Nanobody mutations against a Rokubacteria ubiquitin Mut7-C domain-containing protein

The target, a ubiquitin Mut7-C domain-containing protein from a Candidatus Rokubacteria bacterium: MERSGEAGGHPSRRSLADRRGAALRRGRRRVRRSLIVEVRLFATFTSYLPPRDRATGATALDVPAGATVDDVAVRLGIPEAMARVALVNGEDAGPERHLSAGDVVTLFPPLMGGV

The starting binder, a 125-residue nanobody: QVQLVETGGGLVQTGGSLRLSCKASGRGLDLYTVGWFRQAPGKERDFVAKIIWGYGITTYADSVKGRFTISRDNASNMVYLLMNNLKPEDTAVYYCAALDYTKLGFRDPGNIDYWGQGTQVTVSS

The target site combines a largely hydrophobic strand surface (Phe42, Val85, Leu87, Thr106, Phe108) with two loop segments, one acidic (Asn89 to Asp92) and one mostly nonpolar (Pro109 to Gly113). The nanobody initially covers the strands with CDR2 and CDR3 residue Tyr101, while a later stretch of CDR3 meets the acidic loop.

Numbering is sequential along each chain rather than by an antibody scheme, and residues belong to the binder unless marked as the target's. All structures, and all gains, losses and ties in binding, are computed rather than measured. Each variant is made from, and compared with, the best design so far, called the incumbent.

Variant 1. Leu104 to Gln with Phe106 to Tyr, both in CDR3, is predicted to bind more tightly. Leu104 packs against target Asp92 and Ala93, whereas Gln only grazes Asp92, and position 106 loses its backbone hydrogen bond to that aspartate. The pose shifts: Tyr55 reaches target Ala43 and Ile57 reaches target Thr106, while Thr59 loses its hydrogen bond to target Gly90. The benefit may come from this reseating of CDR2. Both mutations enter the incumbent.

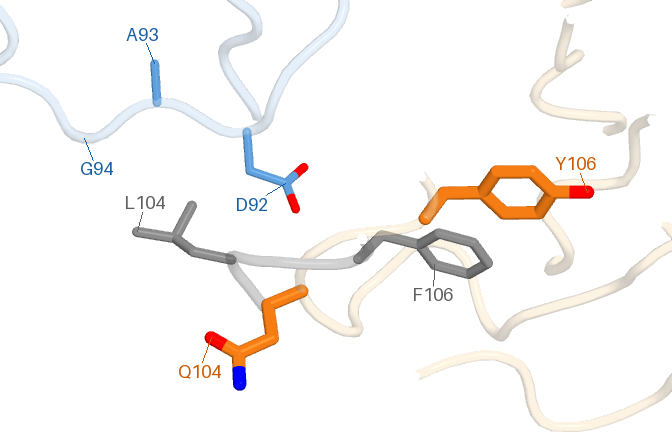
Leu104 to Gln and Phe106 to Tyr near target Asp92, Ala93 and Gly94, with old side chains in gray, new ones in orange and target residues in blue. Each close-up shows one of several predicted models, with close polar atoms joined by dashes; some don't hold up in repeat predictions, and the text doesn't count them.

Variant 2. Ile52 to Thr, in CDR2, is predicted to bind far more weakly. Isoleucine packs against target Phe108, and with threonine no reliable pose is found. A smaller side chain bearing a hydroxyl probably covers the aromatic ring poorly. Ile52 stays.

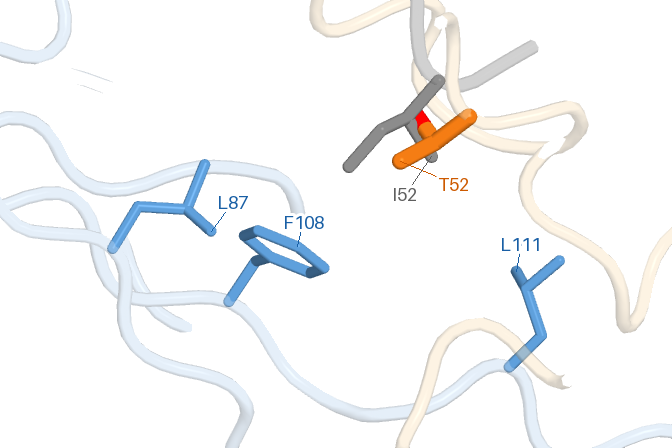
Ile52 to Thr beside target Leu87, Phe108 and Leu111.

Variant 3. Combining Leu31 to Met, Tyr55 to Ile, Gly105 to Lys and Arg107 to Leu is predicted to be very damaging. In the incumbent, Leu31 of CDR1 rests on target Leu111 and Gly113, Tyr55 hydrogen-bonds to the target Pro109 backbone, and Gly105 and Arg107 hold the acidic loop. Isoleucine cannot supply the tyrosine's bond, nor leucine the arginine's salt bridge to target Glu91. The variant cannot be placed with confidence and is dropped, with no single mutation to blame.

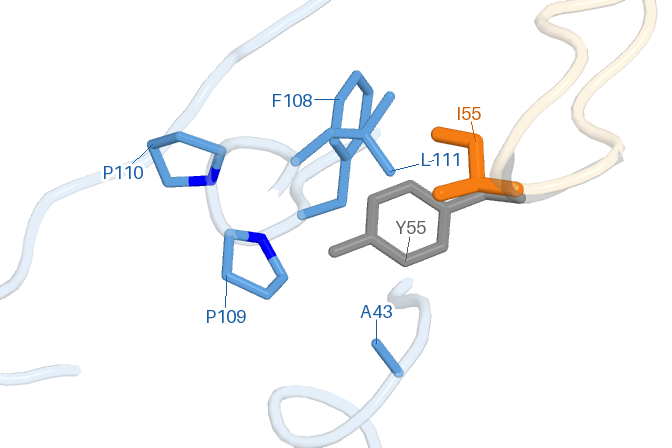
Tyr55 to Ile, overlaid on the incumbent's pose, with target Ala43, Phe108, Pro109, Pro110 and Leu111.

Variant 4. Gly105 to Ala, in CDR3, is predicted to be tolerated, with about the same binding. Glycine's backbone hydrogen-bonds to target Asp92, while alanine has no lasting target contact, which suggests that this bond is dispensable. The incumbent is unchanged.

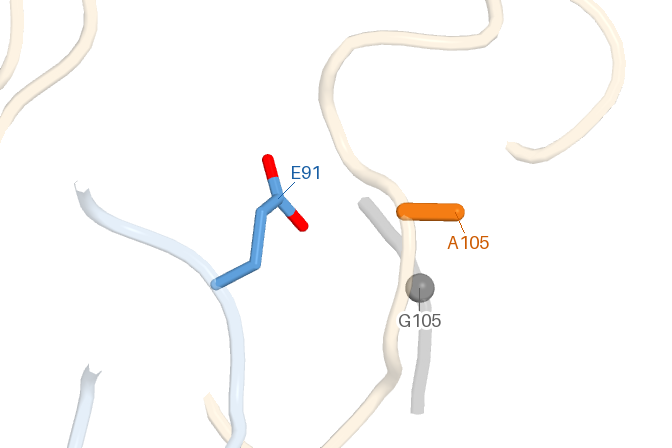
Gly105 to Ala near target Glu91.

Variant 5. With Tyr55 to Phe in CDR2, the nanobody is predicted to bind much worse. Tyrosine lies against target Ala43, Phe108, Pro109 and Leu111 and hydrogen-bonds to the Pro109 backbone. Phenylalanine lacks only the hydroxyl, yet gives no dependable pose, so that bond likely fixes the ring in place. Tyr55 is retained.

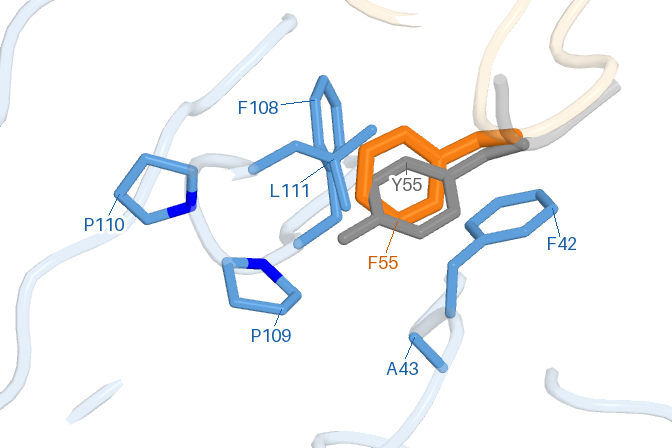
Tyr55 to Phe among target Phe42, Ala43, Phe108, Pro109, Pro110 and Leu111.

Variant 6. Asp100 to His, in CDR3, is predicted to be advantageous. Neither side chain makes steady contact with the target, although Tyr55 now also packs against target Phe42. Removing a negative charge might help near an acidic loop, but the contacts offer no direct explanation. His100 is carried forward.

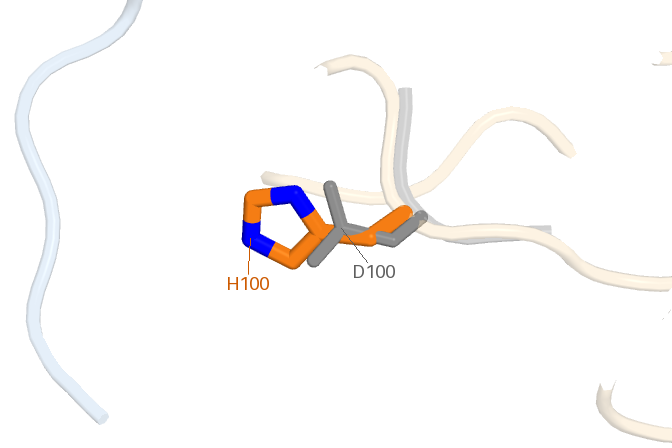
Asp100 to His, with no target residue close enough to draw.

Variant 7. Gly28 to Tyr, Thr59 to Ser, Tyr101 to Phe and Lys103 to Arg are together predicted to bind far more weakly. Gly28 and Lys103 only brush the target, and Thr59 rests on target Gly90. Tyr101 packs against target Phe108 and Leu111 and hydrogen-bonds to the Leu111 backbone. Losing its hydroxyl is a plausible cause, though the pose is too uncertain to show this and three other positions change. None is kept.

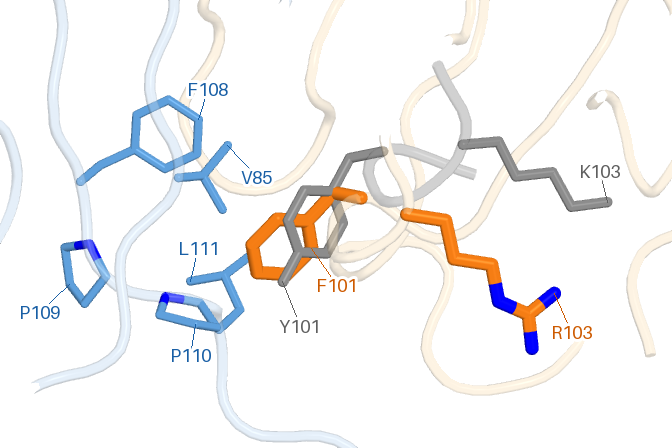
Tyr101 to Phe and Lys103 to Arg, with target Val85, Phe108, Pro109, Pro110 and Leu111.

Variant 8. The CDR2 pair Lys50 to Ser and Ile57 to Gly is predicted to be severely damaging. Lys50 hydrogen-bonds to the target Gly90 backbone, and Ile57 covers target Phe42, Thr106 and Phe108. Serine is probably too short for that bond, and glycine has no side chain to pack. Either loss could explain why no convincing pose emerges, and the incumbent stands.

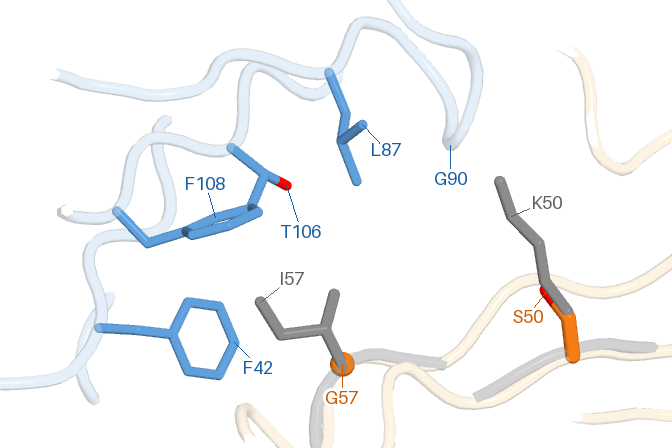
Ile57 to Gly and Lys50 to Ser, overlaid on the incumbent's pose, with target Phe42, Leu87, Gly90, Thr106 and Phe108.

Variant 9. A design with Gly28 to Ile, Gly54 to Thr, Tyr101 to Leu and Gly105 to Val is predicted to bind much worse. Leucine offers neither the ring nor the hydroxyl with which Tyr101 engages target Leu111. Three glycines, including Gly54 at the edge of that leucine, also become β-branched residues, which may strain the loops. With no trustworthy pose, these effects cannot be separated. The set is discarded.

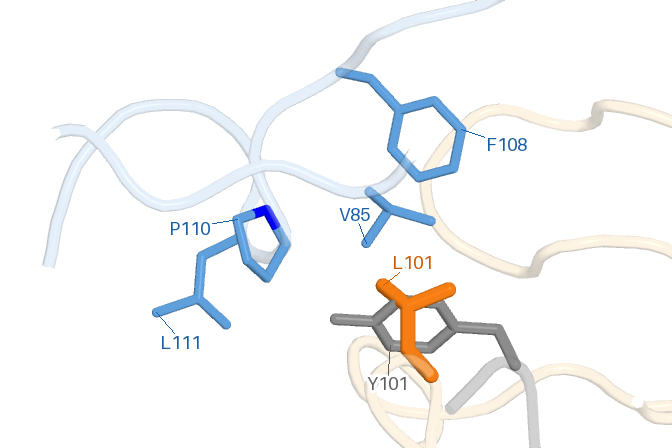
Tyr101 to Leu beside target Val85, Phe108, Pro110 and Leu111.

Variant 10. Gly54 to Ala, Tyr55 to Leu, Ile57 to Val and Tyr101 to Asn jointly give a design predicted to bind far more weakly. Both tyrosines that bond to the target's Pro109 to Leu111 backbone are gone, and valine offers less surface than isoleucine to the strands. Thinner coverage of target Phe108 may contribute, but the binder's placement is unresolved. The incumbent remains.

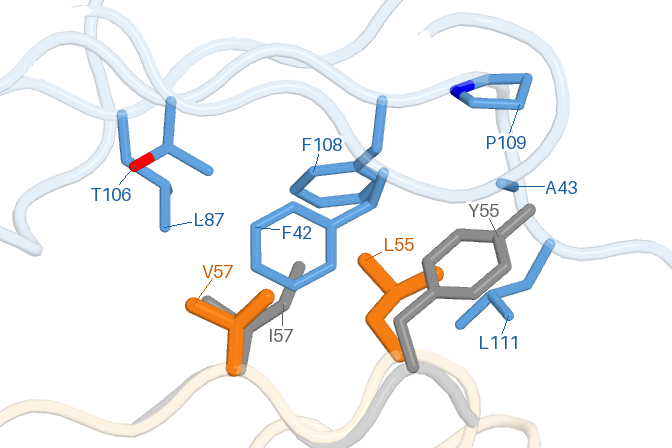
Tyr55 to Leu and Ile57 to Val, overlaid on the incumbent's pose, with target Phe42, Ala43, Leu87, Thr106, Phe108, Pro109 and Leu111.

Variant 11. Leu31 to Val, Ile52 to Lys, Ile57 to Asn and Tyr101 to Asn are predicted to be highly damaging in combination. The last three put charged or small polar groups where the incumbent packs against target Phe108, and valine shortens the side chain resting on target Leu111. This likely suits the hydrophobic surface badly. No credible pose results, and nothing is adopted.

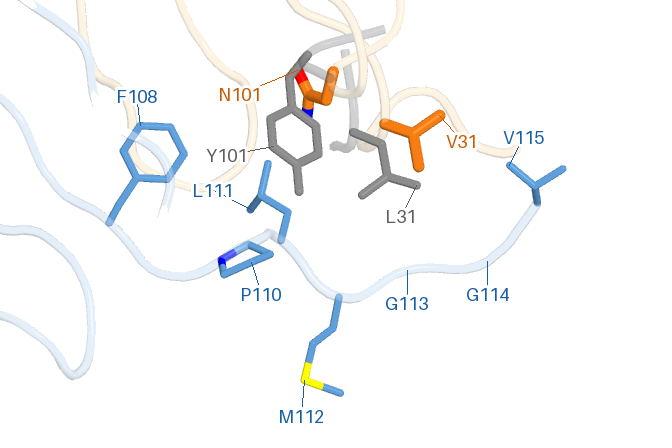
Tyr101 to Asn and Leu31 to Val, overlaid on the incumbent's pose, with target Phe108 and Pro110 through Val115.

Variant 12. Tyr55 to Phe, now in the His100 background, is again predicted to bind much worse. The tyrosine here also touches target Phe42, but the phenylalanine variant still has no reliable pose. This supports the inference that the hydroxyl's bond to target Pro109 matters, and Tyr55 stays.

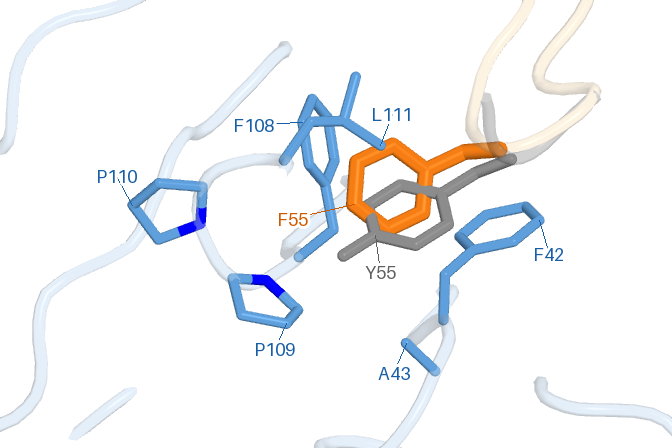
Tyr55 to Phe, overlaid on the incumbent's pose, with target Phe42, Ala43, Phe108, Pro109, Pro110 and Leu111.

Variant 13. Pairing Ile52 to Gly with Tyr101 to Phe is predicted to weaken binding greatly. One mutation removes a side chain from target Phe108, the other removes the hydroxyl that bonds to target Leu111, and the pose becomes uncertain. Since Ile52 is already sensitive on its own, the tyrosine's share is unknown. Both original residues remain.

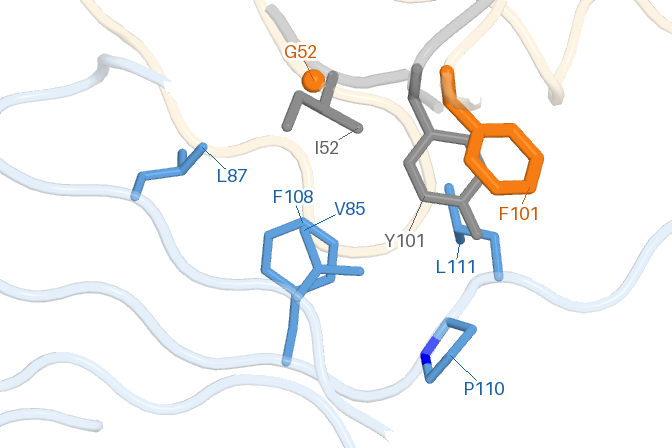
Tyr101 to Phe and Ile52 to Gly, overlaid on the incumbent's pose, with target Val85, Leu87, Phe108, Pro110 and Leu111.

Variant 14. On its own, Lys103 to Arg in CDR3 is predicted to be neutral. Both side chains are positive and only skim target Asp92, consistent with a peripheral position. Leu31 loses contact with target Gly113 at no evident cost. The incumbent keeps its lysine.

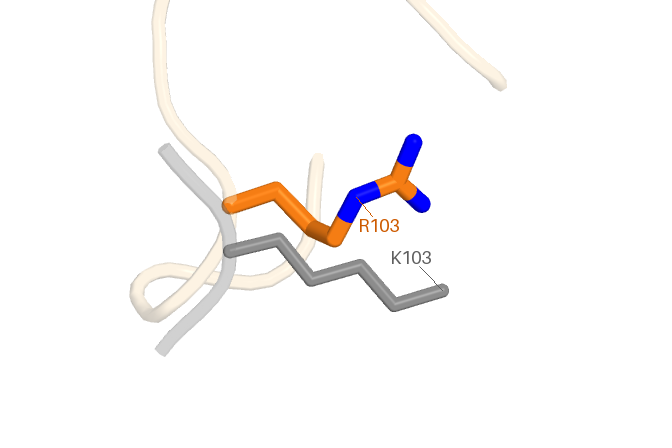
Lys103 to Arg, with no target residue near enough to show.

Variant 15. Leu31 to Asp with Arg107 to Tyr is predicted to bind far worse. Aspartate puts a charge where leucine meets target Leu111 and Gly113, and tyrosine cannot replace the salt bridge to target Glu91. Either could be responsible for the lack of a well-defined pose. Neither is carried forward.

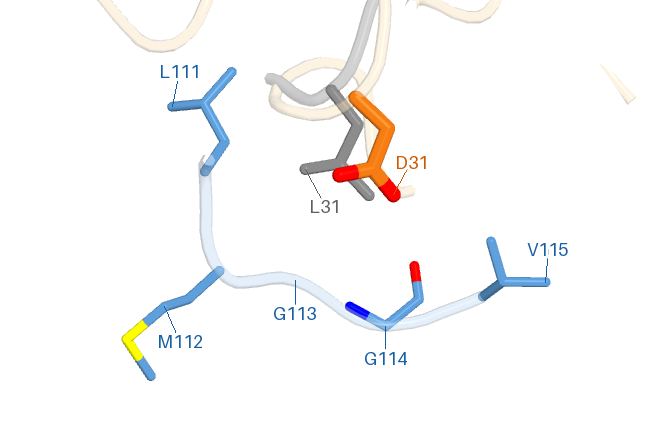
Leu31 to Asp, overlaid on the incumbent's pose, with target Leu111, Met112, Gly113, Gly114 and Val115.

Variant 16. Gly105 to Leu is predicted to be strongly damaging. The backbone hydrogen bond to target Asp92 gives way to a glancing contact. Alanine loses that bond harmlessly, so the likelier problem is a large nonpolar group beside the acidic loop. Gly105 stays in the incumbent.

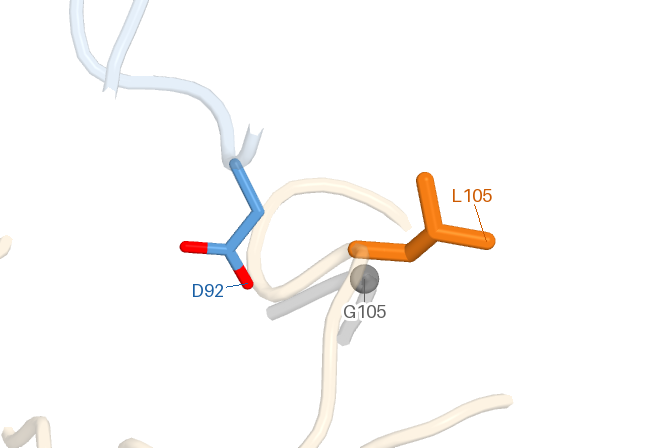
Gly105 to Leu next to target Asp92.

Variant 17. Gly105 to Arg is predicted to bind more tightly. Like glycine, arginine hydrogen-bonds to target Asp92 through its backbone, so size alone seems no obstacle here. Its charge may complement target Glu91 and Asp92, though no new salt bridge appears. Arg105 joins the incumbent.

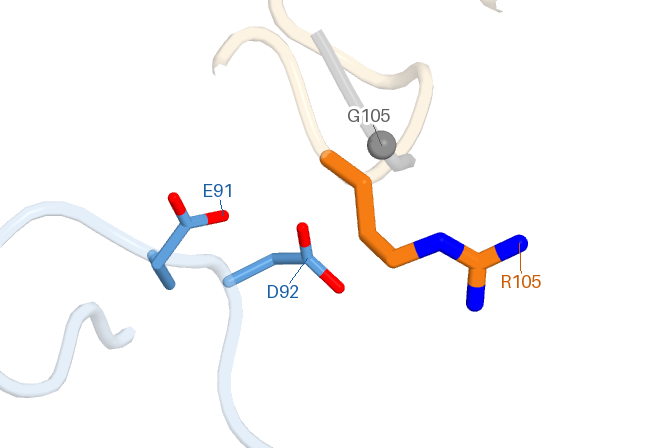
Gly105 to Arg near target Glu91 and Asp92.

Variant 18. Asp30 to Asn, Thr102 to Arg, Lys103 to Arg and Tyr106 to Ile are together predicted to bind better. Position 30, in CDR1, still only grazes target Leu111 and Met112, and position 103 still skims target Asp92. Arg102 gains packing against target Val85, and Ile106 sits against target Glu91, which tyrosine only brushes. Gln104 now contacts target Leu87 and Glu91 and forms a backbone-to-backbone hydrogen bond with Asp92, while Arg105 loses its bond to that aspartate and Arg107 its bond to target Asn89. Closer CDR3 packing and added positive charge may both help, but no mutation can be credited alone. All four are kept.

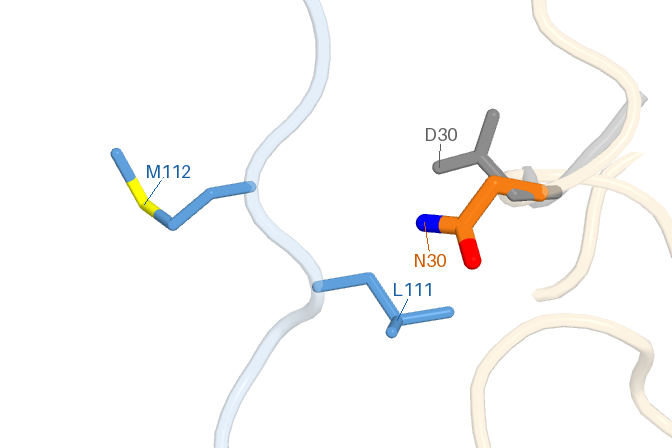
Asp30 to Asn beside target Leu111 and Met112.

Variant 18 is the best design overall and is predicted to bind far more tightly than the start, with a confidently modelled interface. It carries Asn30, His100, Arg102, Arg103, Gln104, Arg105 and Ile106.

Final sequence: QVQLVETGGGLVQTGGSLRLSCKASGRGLNLYTVGWFRQAPGKERDFVAKIIWGYGITTYADSVKGRFTISRDNASNMVYLLMNNLKPEDTAVYYCAALHYRRQRIRDPGNIDYWGQGTQVTVSS

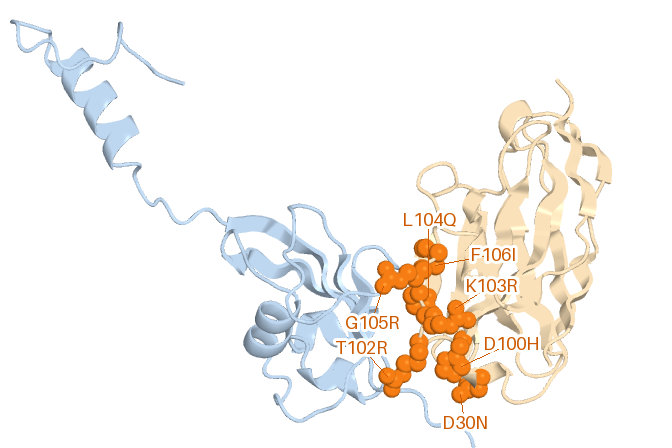
The final complex, with the target in pale blue, the binder in pale orange and side chains that differ from the start as orange spheres.

The predictions favor a binder that covers target Phe108 and its neighbors with nonpolar side chains while hydrogen-bonding to the adjoining backbone. The clearest requirements are a hydrophobic residue such as isoleucine at 52 and tyrosine, hydroxyl included, at 55. Leu31, Lys50, Ile57, Tyr101 and Arg107 also carry the modelled interface and appear worth keeping, although they are only ever changed alongside other residues.

Around target Glu91 and Asp92, the predictions favor a more positive CDR3, with Arg107 forming the salt bridge, Gln104 bonding through its backbone and arginine at 105. They argue against leucine at 105, removing the tyrosine hydroxyl at 55, and small or polar replacements over the hydrophobic strands.